# Exploring a minibinder for benzoate-coenzyme A ligase

The target is benzoate-coenzyme A ligase from Pseudomonadota.

Target sequence: MQDEDGYFHFAARNDDMIVSSGYNIAGPEVEAALLSHDAVLECAVIGVPDDERGQIVEAHVVLTEGATDDALMVKTLQDHVKAQIAPYKYPRSVRFTEALPKTESGKIQRFKLKADR

Starting binder: PPNFPPAVIKDGGITIVDTDFIEKLFKAKSKNELIKFLSRRGVKSEKTRLKVIEEYAKMYGKEYLLLNQ

The two are predicted to dock like this:
Amino acid sequence: MQDEDGYFHFAARNDDMIVSSGYNIAGPEVEAALLSHDAVLECAVIGVPDDERGQIVEAHVVLTEGATDDALMVKTLQDHVKAQIAPYKYPRSVRFTEALPKTESGKIQRFKLKADR
Amino acid sequence: PPNFPPAVIKDGGITIVDTDFIEKLFKAKSKNELIKFLSRRGVKSEKTRLKVIEEYAKMYGKEYLLLNQ
């Protein structure tokens, strides 16, 4: 439901902001940083609840063919995010999956990622 | 403070790599706290959550958490 919106994604919606340990992190900024890495075919970034930090950044990543979904890849992507934008903006949890949920027009449905946990 | 290695969790064909789980394991007072943490981090299968907790608790000398639920 929702909204509403006819009005404003221009204004950088608050639900794209992730507040982690008092830092404001824009999910789309982290997504763009991840997408700039050659191993990343597509991704989506959401904030998920965390008892100590309020929220953390969680990345859902589809890797290019041949890339390995392991802890080394996560470190590589985290270091890439730190270098491209800022040290505190990296995803603390990364899910590697074969596909992201999308509308018929190809838009990623982040609400389904949030509903799923 | 030392950096803990990430936990690698395979659940239903998805690989989840979480950089905070092992730190949580060291701070947890009960197995239920760890179950809740893994559920919030998207590990849907109860069997997988329990197996991951058992494996990492044994690895890091936290077996007492397995007895106190």
């Amino acid at each position: 439901m929702q909204d509403e919106d006819g009005y404003f994604h221009f204004a950088a919606r608050n639900d794209d902001m992730i507040v982690s340990s008092g830092y404001n992190i824009a999910g789309p900024e982290v997504e763009a940083a991840l997408l700039s890495h050659d191993a990343v075919l597509e991704c989506a970034v959401i904030g998920v609840p965390d008892d100590e930090r309020g929220q953390i950044v969680e990345a859902h990543v589809v890797l290019t063919e041949g890339a390995t979904d392991d802890a080394l890849m996560v470190k590589t992507l985290q270091d890439h995010v730190k270098a491209q934008i800022a040290p505190y903006k990296y995803p603390r949890s990364v899910r590697f999956t074969e596909a992201l949920p999308k509308t018929e027009s190809g838009k990623i449905q982040r609400f389904k990622l949030k509903a799923d946990r | 403070p030392p950096n803990f290695p990430p936990a690698v969790i395979k659940d239903g064909g998805i690989t989840i790599v979480d950089t905070d789980f092992i730190e949580k394991l060291f701070k947890a007072k009960s197995k239920n706290e760890l179950i809740k943490f893994l559920s919030r981090r998207g590990v849907k299968s109860e069997k997988t959550r329990l197996k991951v907790i058992e494996e990492y608790a044994k690895m890091y000398g936290k077996e007492y958490l397995l007895l106190n639920q």

All structures and binding effects here come from computation, not measurement.

## Round 1

Problem: Binder Arg41, in helix 2, forms a salt bridge with target Asp50, rests against Ile56 and lies near the like-charged Arg53. Would the Arg41 to Asn variant be preferred over the starting design?

Solution: No, the start is predicted to bind better and remains the running best. The variant has no reliable pose, probably because short, neutral Asn cannot replace the salt bridge.

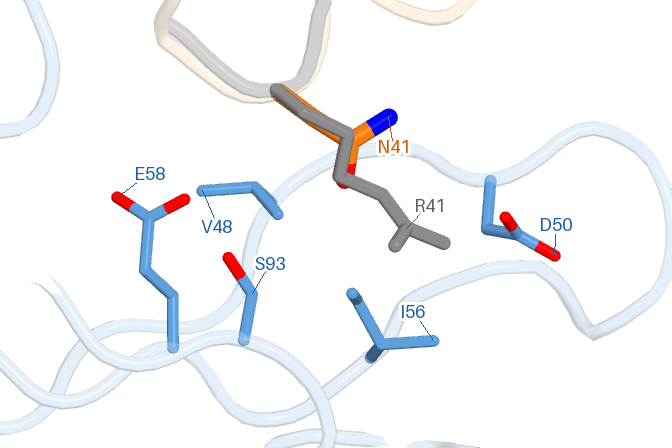
Arg41 to Asn, overlaid on the earlier pose (old side chain gray, new orange), with target residues including Asp50 and Ile56 in blue. Throughout, dashed lines are the polar contacts of just the one model drawn; the description keeps to bonds found in a majority of the models.

## Round 2

Problem: Binder Ile16, in strand 2, lies against target Arg95. Predict the effect of Ile16 to Met on complex formation.

Solution: Complex formation is predicted to be disfavoured, and no clear pose emerges. Branched Ile may support the strand better than flexible Met.

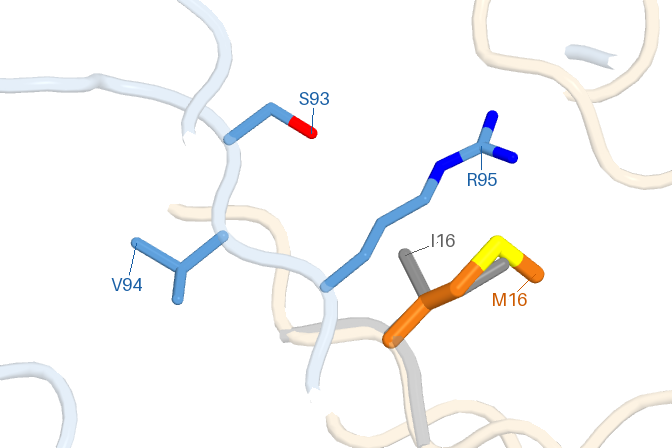
Ile16 to Met, beside target Ser93, Val94 and Arg95.

## Round 3

Problem: Binder Val17, in strand 2, touches target Val74 and shares a backbone hydrogen bond with Val94. Is the Val17 to Thr variant predicted to bind more tightly than the running best?

Solution: No, it is expected to bind less tightly, with uncertain placement. Thr has a similar shape, so its hydroxyl probably suits this nonpolar patch poorly.

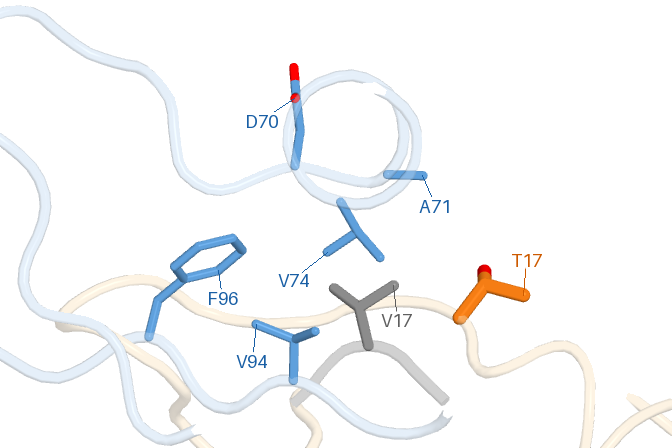
Val17 to Thr, overlaid on the earlier pose near target Val74 and Val94.

## Round 4

Problem: Binder Asp18, in strand 2, only grazes target Arg92 and Ser93. Does Asp18 to Asn strengthen the binder's predicted hold?

Solution: No, modelled binding gets weaker, with no dependable pose. The faint contacts do not explain this, though the negative charge may complement nearby target arginines.

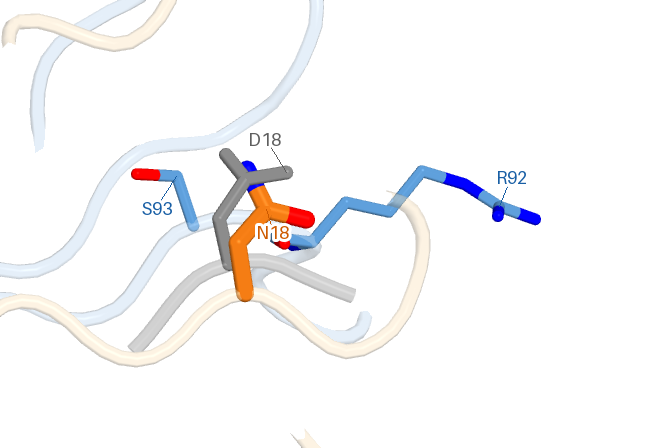
Asp18 to Asn, beside target Arg92 and Ser93.

## Round 5

Problem: Binder Val17 meets target Val74 through its side chain and Val94 through its backbone. Does predicted binding survive Val17 to Asn intact?

Solution: No, it is computed to weaken, leaving the pose unresolved. A polar group again seems a poor partner for target Val74.

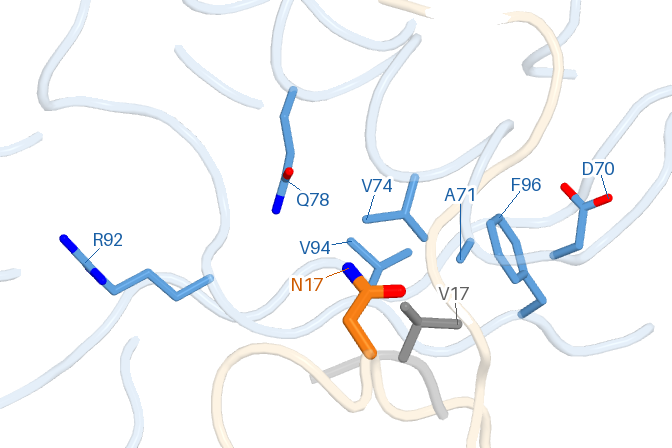
Val17 to Asn, overlaid on the earlier pose near target Ala71, Val74 and Val94.

## Round 6

Problem: Binder Thr19, in the loop after strand 2, leans on target Arg92 and hydrogen-bonds to its backbone through both backbone and side chain. Would the Thr19 to Gln variant be preferred over the running best?

Solution: Yes, it is predicted to bind far better and becomes the running best. Gln19 keeps the packing and backbone pairing while its side chain hydrogen-bonds to target Gln78, so longer reach may explain the gain. Binder Asp20 stops packing against target Arg92.

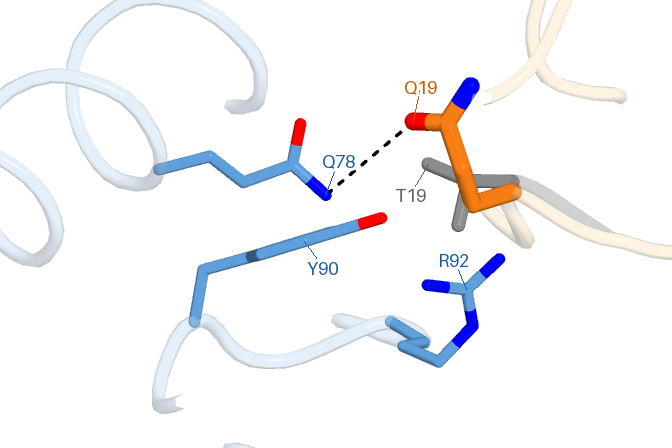
Thr19 to Gln, with target Gln78, Tyr90 and Arg92.

## Round 7

Problem: Binder Phe37, in helix 2, brushes target Asp50. Predict how Phe37 to Tyr affects complex formation.

Solution: Complex formation is predicted to be strongly disfavoured, and the variant cannot be placed reliably. The added hydroxyl may crowd its surroundings, but so light a contact leaves the cause unclear.

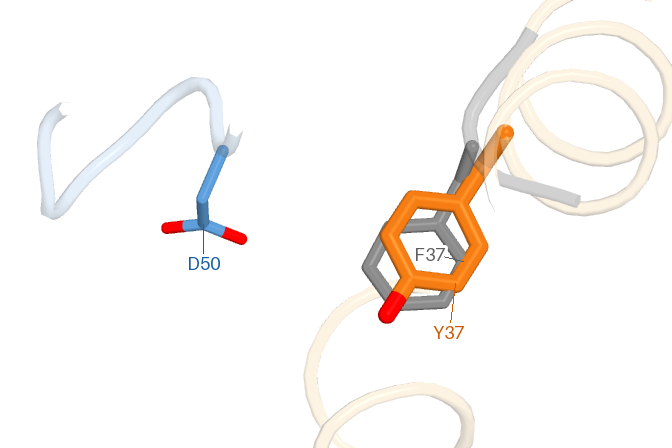
Phe37 to Tyr, near target Asp50.

## Round 8

Problem: Binder Val17 now nestles against target Ala71 and Val74, still pairing with Val94. Is the Val17 to Ser variant predicted to bind more tightly than the running best?

Solution: No, far less tightly in the prediction, with no settled pose. Like Thr and Asn, Ser probably gives up useful hydrophobic contact.

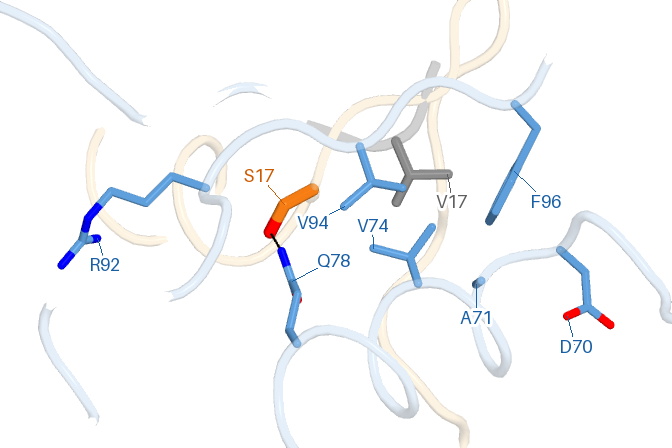
Val17 to Ser, near target Ala71, Val74 and Val94.

## Round 9

Problem: Binder Asp20, in helix 1, makes a salt bridge with target Arg92 but sits near the like-charged Asp50. Does Asp20 to Tyr strengthen the modelled grip?

Solution: No, predicted binding gets much weaker, and no trustworthy pose appears. Losing the salt bridge and adding bulk likely outweigh any relief from repulsion.

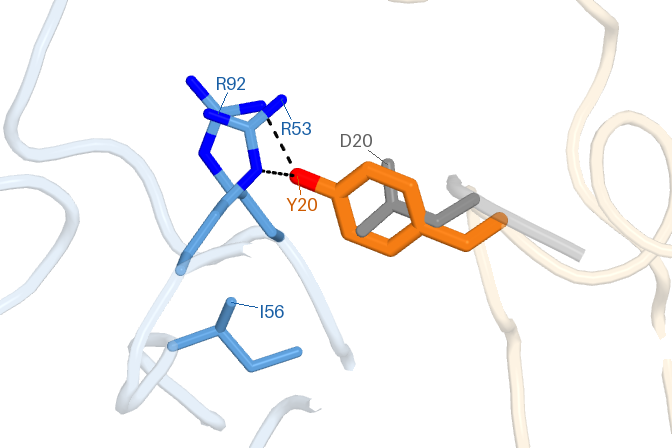
Asp20 to Tyr, with target Arg53, Ile56 and Arg92.

## Round 10

Problem: The backbone of binder Gly42, in the loop after helix 2, hydrogen-bonds to target Arg95. Does predicted binding survive Gly42 to Pro intact?

Solution: No, it is expected to weaken sharply, with placement uncertain. The rigid Pro ring probably prevents the turn that presents this backbone to the target.

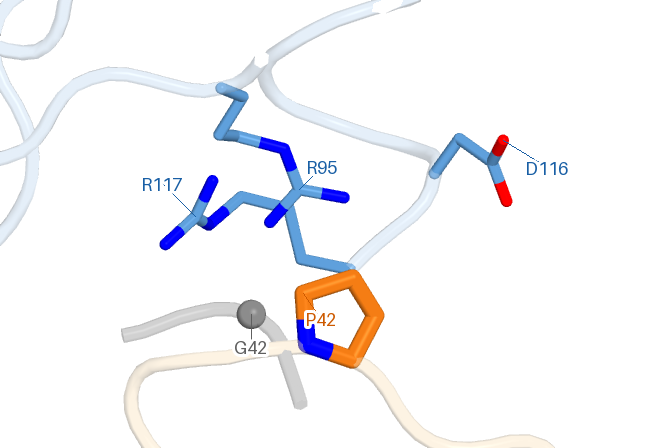
Gly42 to Pro, overlaid on the earlier pose near target Arg95, Asp116 and Arg117.

## Round 11

Problem: Binder Arg41 pairs with target Asp50, touches Ile56 and now hydrogen-bonds through its backbone to Arg95. Would the Arg41 to Val variant be preferred for engaging the target?

Solution: No, the running best is predicted to bind far better. The variant lacks a convincing pose. As with Asn, the likely loss is a positive charge that reaches target Asp50.

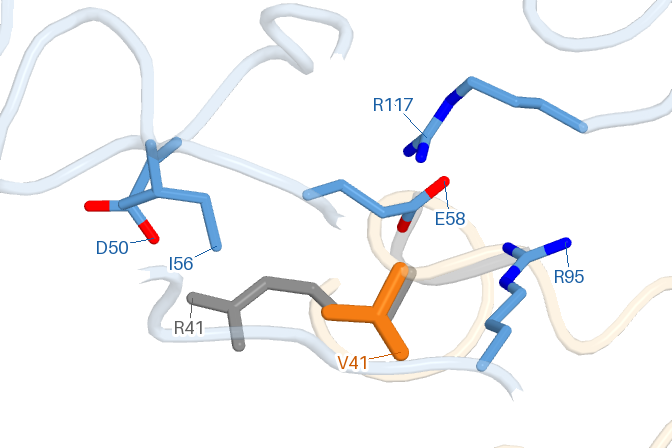
Arg41 to Val, near target Asp50, Ile56 and Arg95.

## Round 12

Problem: Binder Pro6, in a loop, makes glancing contact with target Ala71. Predict the effect of Pro6 to Val on complex formation.

Solution: Complex formation is predicted to be heavily disfavoured, without a defined pose. The contact does not account for this, although Pro may stiffen the binder's loop.

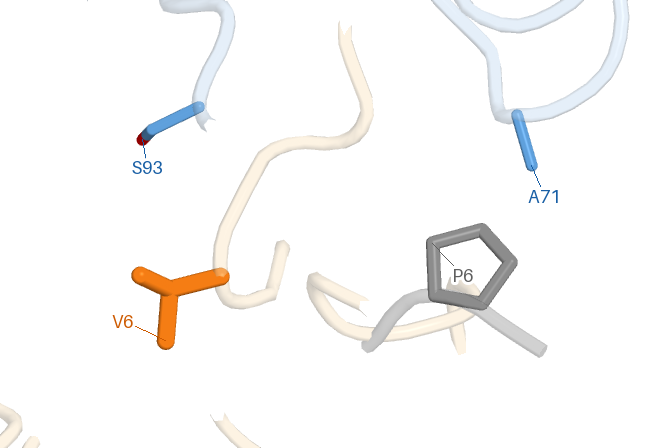
Pro6 to Val, overlaid on the earlier pose near target Ala71 and Ser93.

## Round 13

Problem: Binder Asp11, in strand 1, has no lasting contact with the target. Is the Asp11 to Glu variant predicted to bind more tightly than the running best?

Solution: Yes, it is computed to bind more tightly, and the mutation is carried forward. Glu11 also lacks a consistent partner, so contacts leave the gain unexplained.

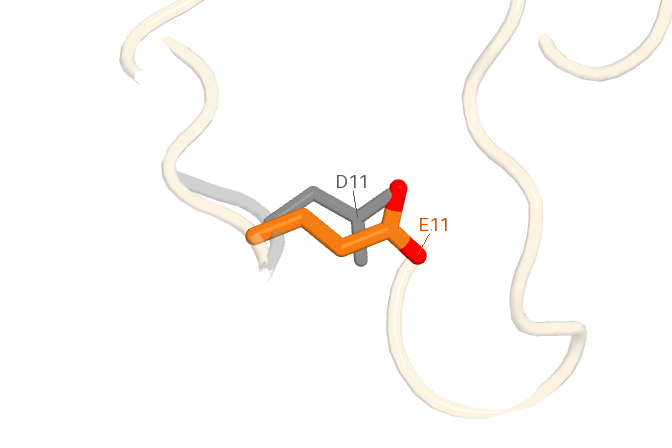
Asp11 to Glu, with no target residue near enough to draw.

## Round 14

Problem: Binder Phe4, in a loop, does not consistently touch the target. Does Phe4 to Tyr strengthen the predicted hold?

Solution: No, modelled binding stays roughly where it was, and Phe4 is kept. Tyr4 finds no regular partner either, which may explain the tolerance. Elsewhere, binder Asp18 gains a hydrogen bond to target Ser93, while binder Glu23 approaches the like-charged target Glu52.

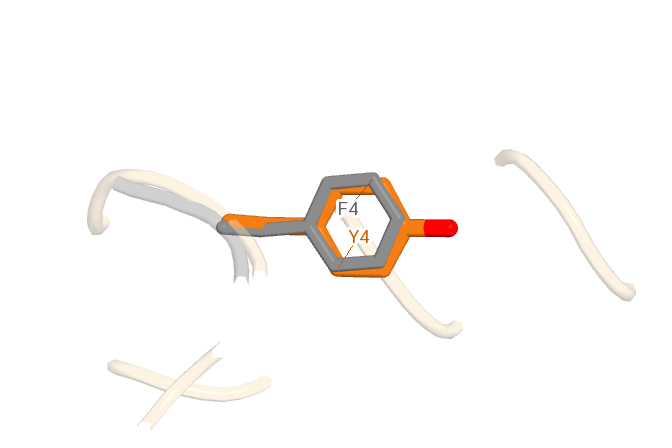
Phe4 to Tyr, with no target residue in drawing range.

## Round 15

Problem: Binder Ile14, in strand 2, only skims target Arg95, Phe96 and Thr97. Does predicted binding survive Ile14 to Asp intact?

Solution: Yes, and it is predicted to improve, so Asp14 joins the running best. It packs against target Arg95 and Thr97, forming a salt bridge with the first and a hydrogen bond with the second. Binder Asp18 also gains a hydrogen bond to target Ser93. These gains apparently outweigh losing binder Arg41's backbone bond to target Arg95 and binder Lys44's salt bridge to target Asp116.

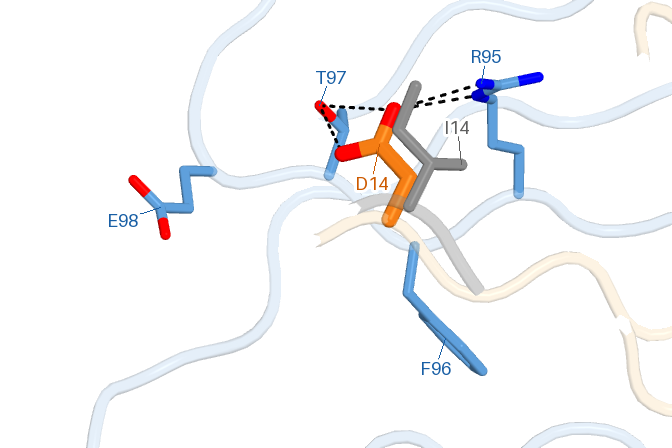
Ile14 to Asp, beside target Arg95, Phe96, Thr97 and Glu98.

## Round 16

Problem: Binder Gln19 retains its packing and backbone pairing with target Arg92, though the bond to target Gln78 no longer shows. Would the Gln19 to Trp variant be preferred over the running best?

Solution: No, the running best is expected to bind far better. The variant has no reliable placement, perhaps because the large ring cannot fit where Thr and Gln do.

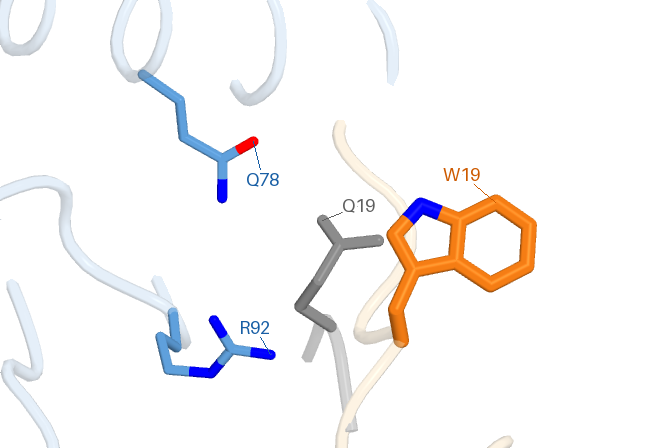
Gln19 to Trp, overlaid on the earlier pose near target Gln78 and Arg92.

## Round 17

Problem: Binder Thr15, in strand 2, hydrogen-bonds to target Asp69 and lies against Phe96, pairing with its backbone. Predict how Thr15 to Leu affects complex formation.

Solution: Complex formation is predicted to be strongly disfavoured. The binder shifts, Leu15 has no stable contact, and binder Asp18 loses its bond to target Ser93. The Thr hydroxyl probably helps anchor the strand.

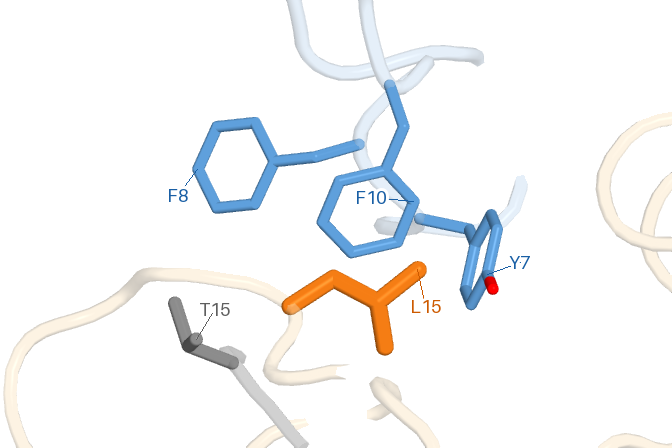
Thr15 to Leu, with the earlier binder overlaid on the variant's pose near target Tyr7, Phe8 and Phe10.

## Round 18

Problem: Binder Lys24, in helix 1, forms a salt bridge with target Asp51. Is the Lys24 to Tyr variant predicted to bind more tightly than the running best?

Solution: No, it is modelled to bind about as tightly, and Lys24 stays. Tyr24 hydrogen-bonds to target Asp51, which may compensate for the lost salt bridge.

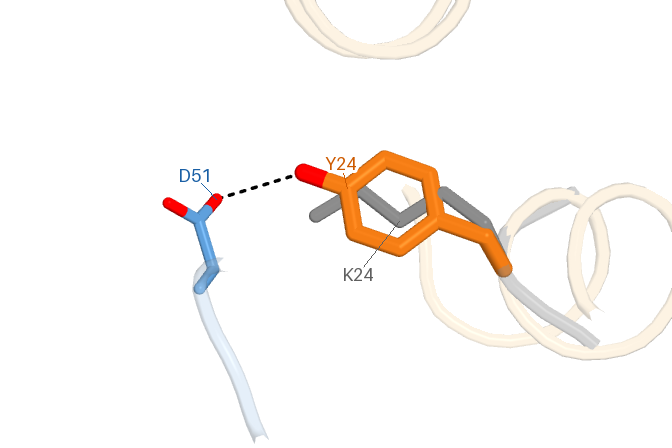
Lys24 to Tyr, beside target Asp51.

## The overall best design

The best design carries Asp11 to Glu, Ile14 to Asp and Thr19 to Gln. It is predicted to bind far better than the start, with a confidently modelled interface.

Final binder: PPNFPPAVIKEGGDTIVDQDFIEKLFKAKSKNELIKFLSRRGVKSEKTRLKVIEEYAKMYGKEYLLLNQ

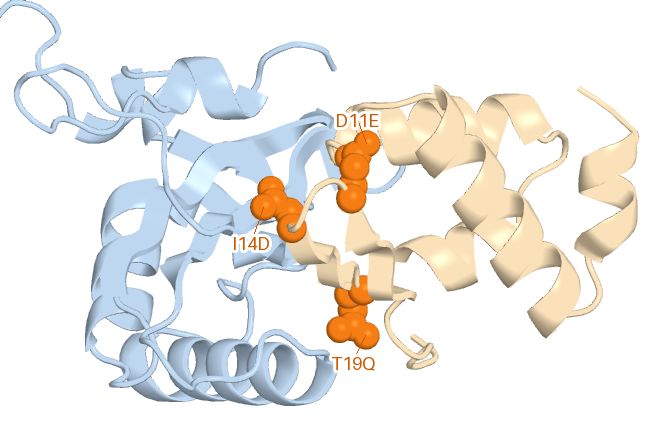
The final complex, with the target pale blue, the binder pale orange and the mutated side chains as orange spheres.

## What this target wants

The predictions favour a binder strand and adjoining loop that pair backbones with target Phe96, Val94 and Arg92. Along that stretch they prefer acidic Asp14, hydroxyl-bearing Thr15, branched nonpolar Ile16 and Val17, acidic Asp18 and slender, polar Gln19.

Around it, they favour complementary charges: binder Asp20 facing target Arg53 and Arg92, and binder Arg41 reaching target Asp50. Binder Lys24 and Arg40 pair with target Asp51, and binder Lys27 with target Glu52, although Tyr serves about equally at 24 and the other two are untested. Flexible binder Gly42 offers its backbone to target Arg95.

In the binder, the predictions argue against polar residues at 17, bulky rings at 19 and 20, short neutral residues at 41, Leu15, Met16, Asn18 and Pro42. They also favour Pro6, Glu11 and Phe37, for reasons the contacts do not reveal.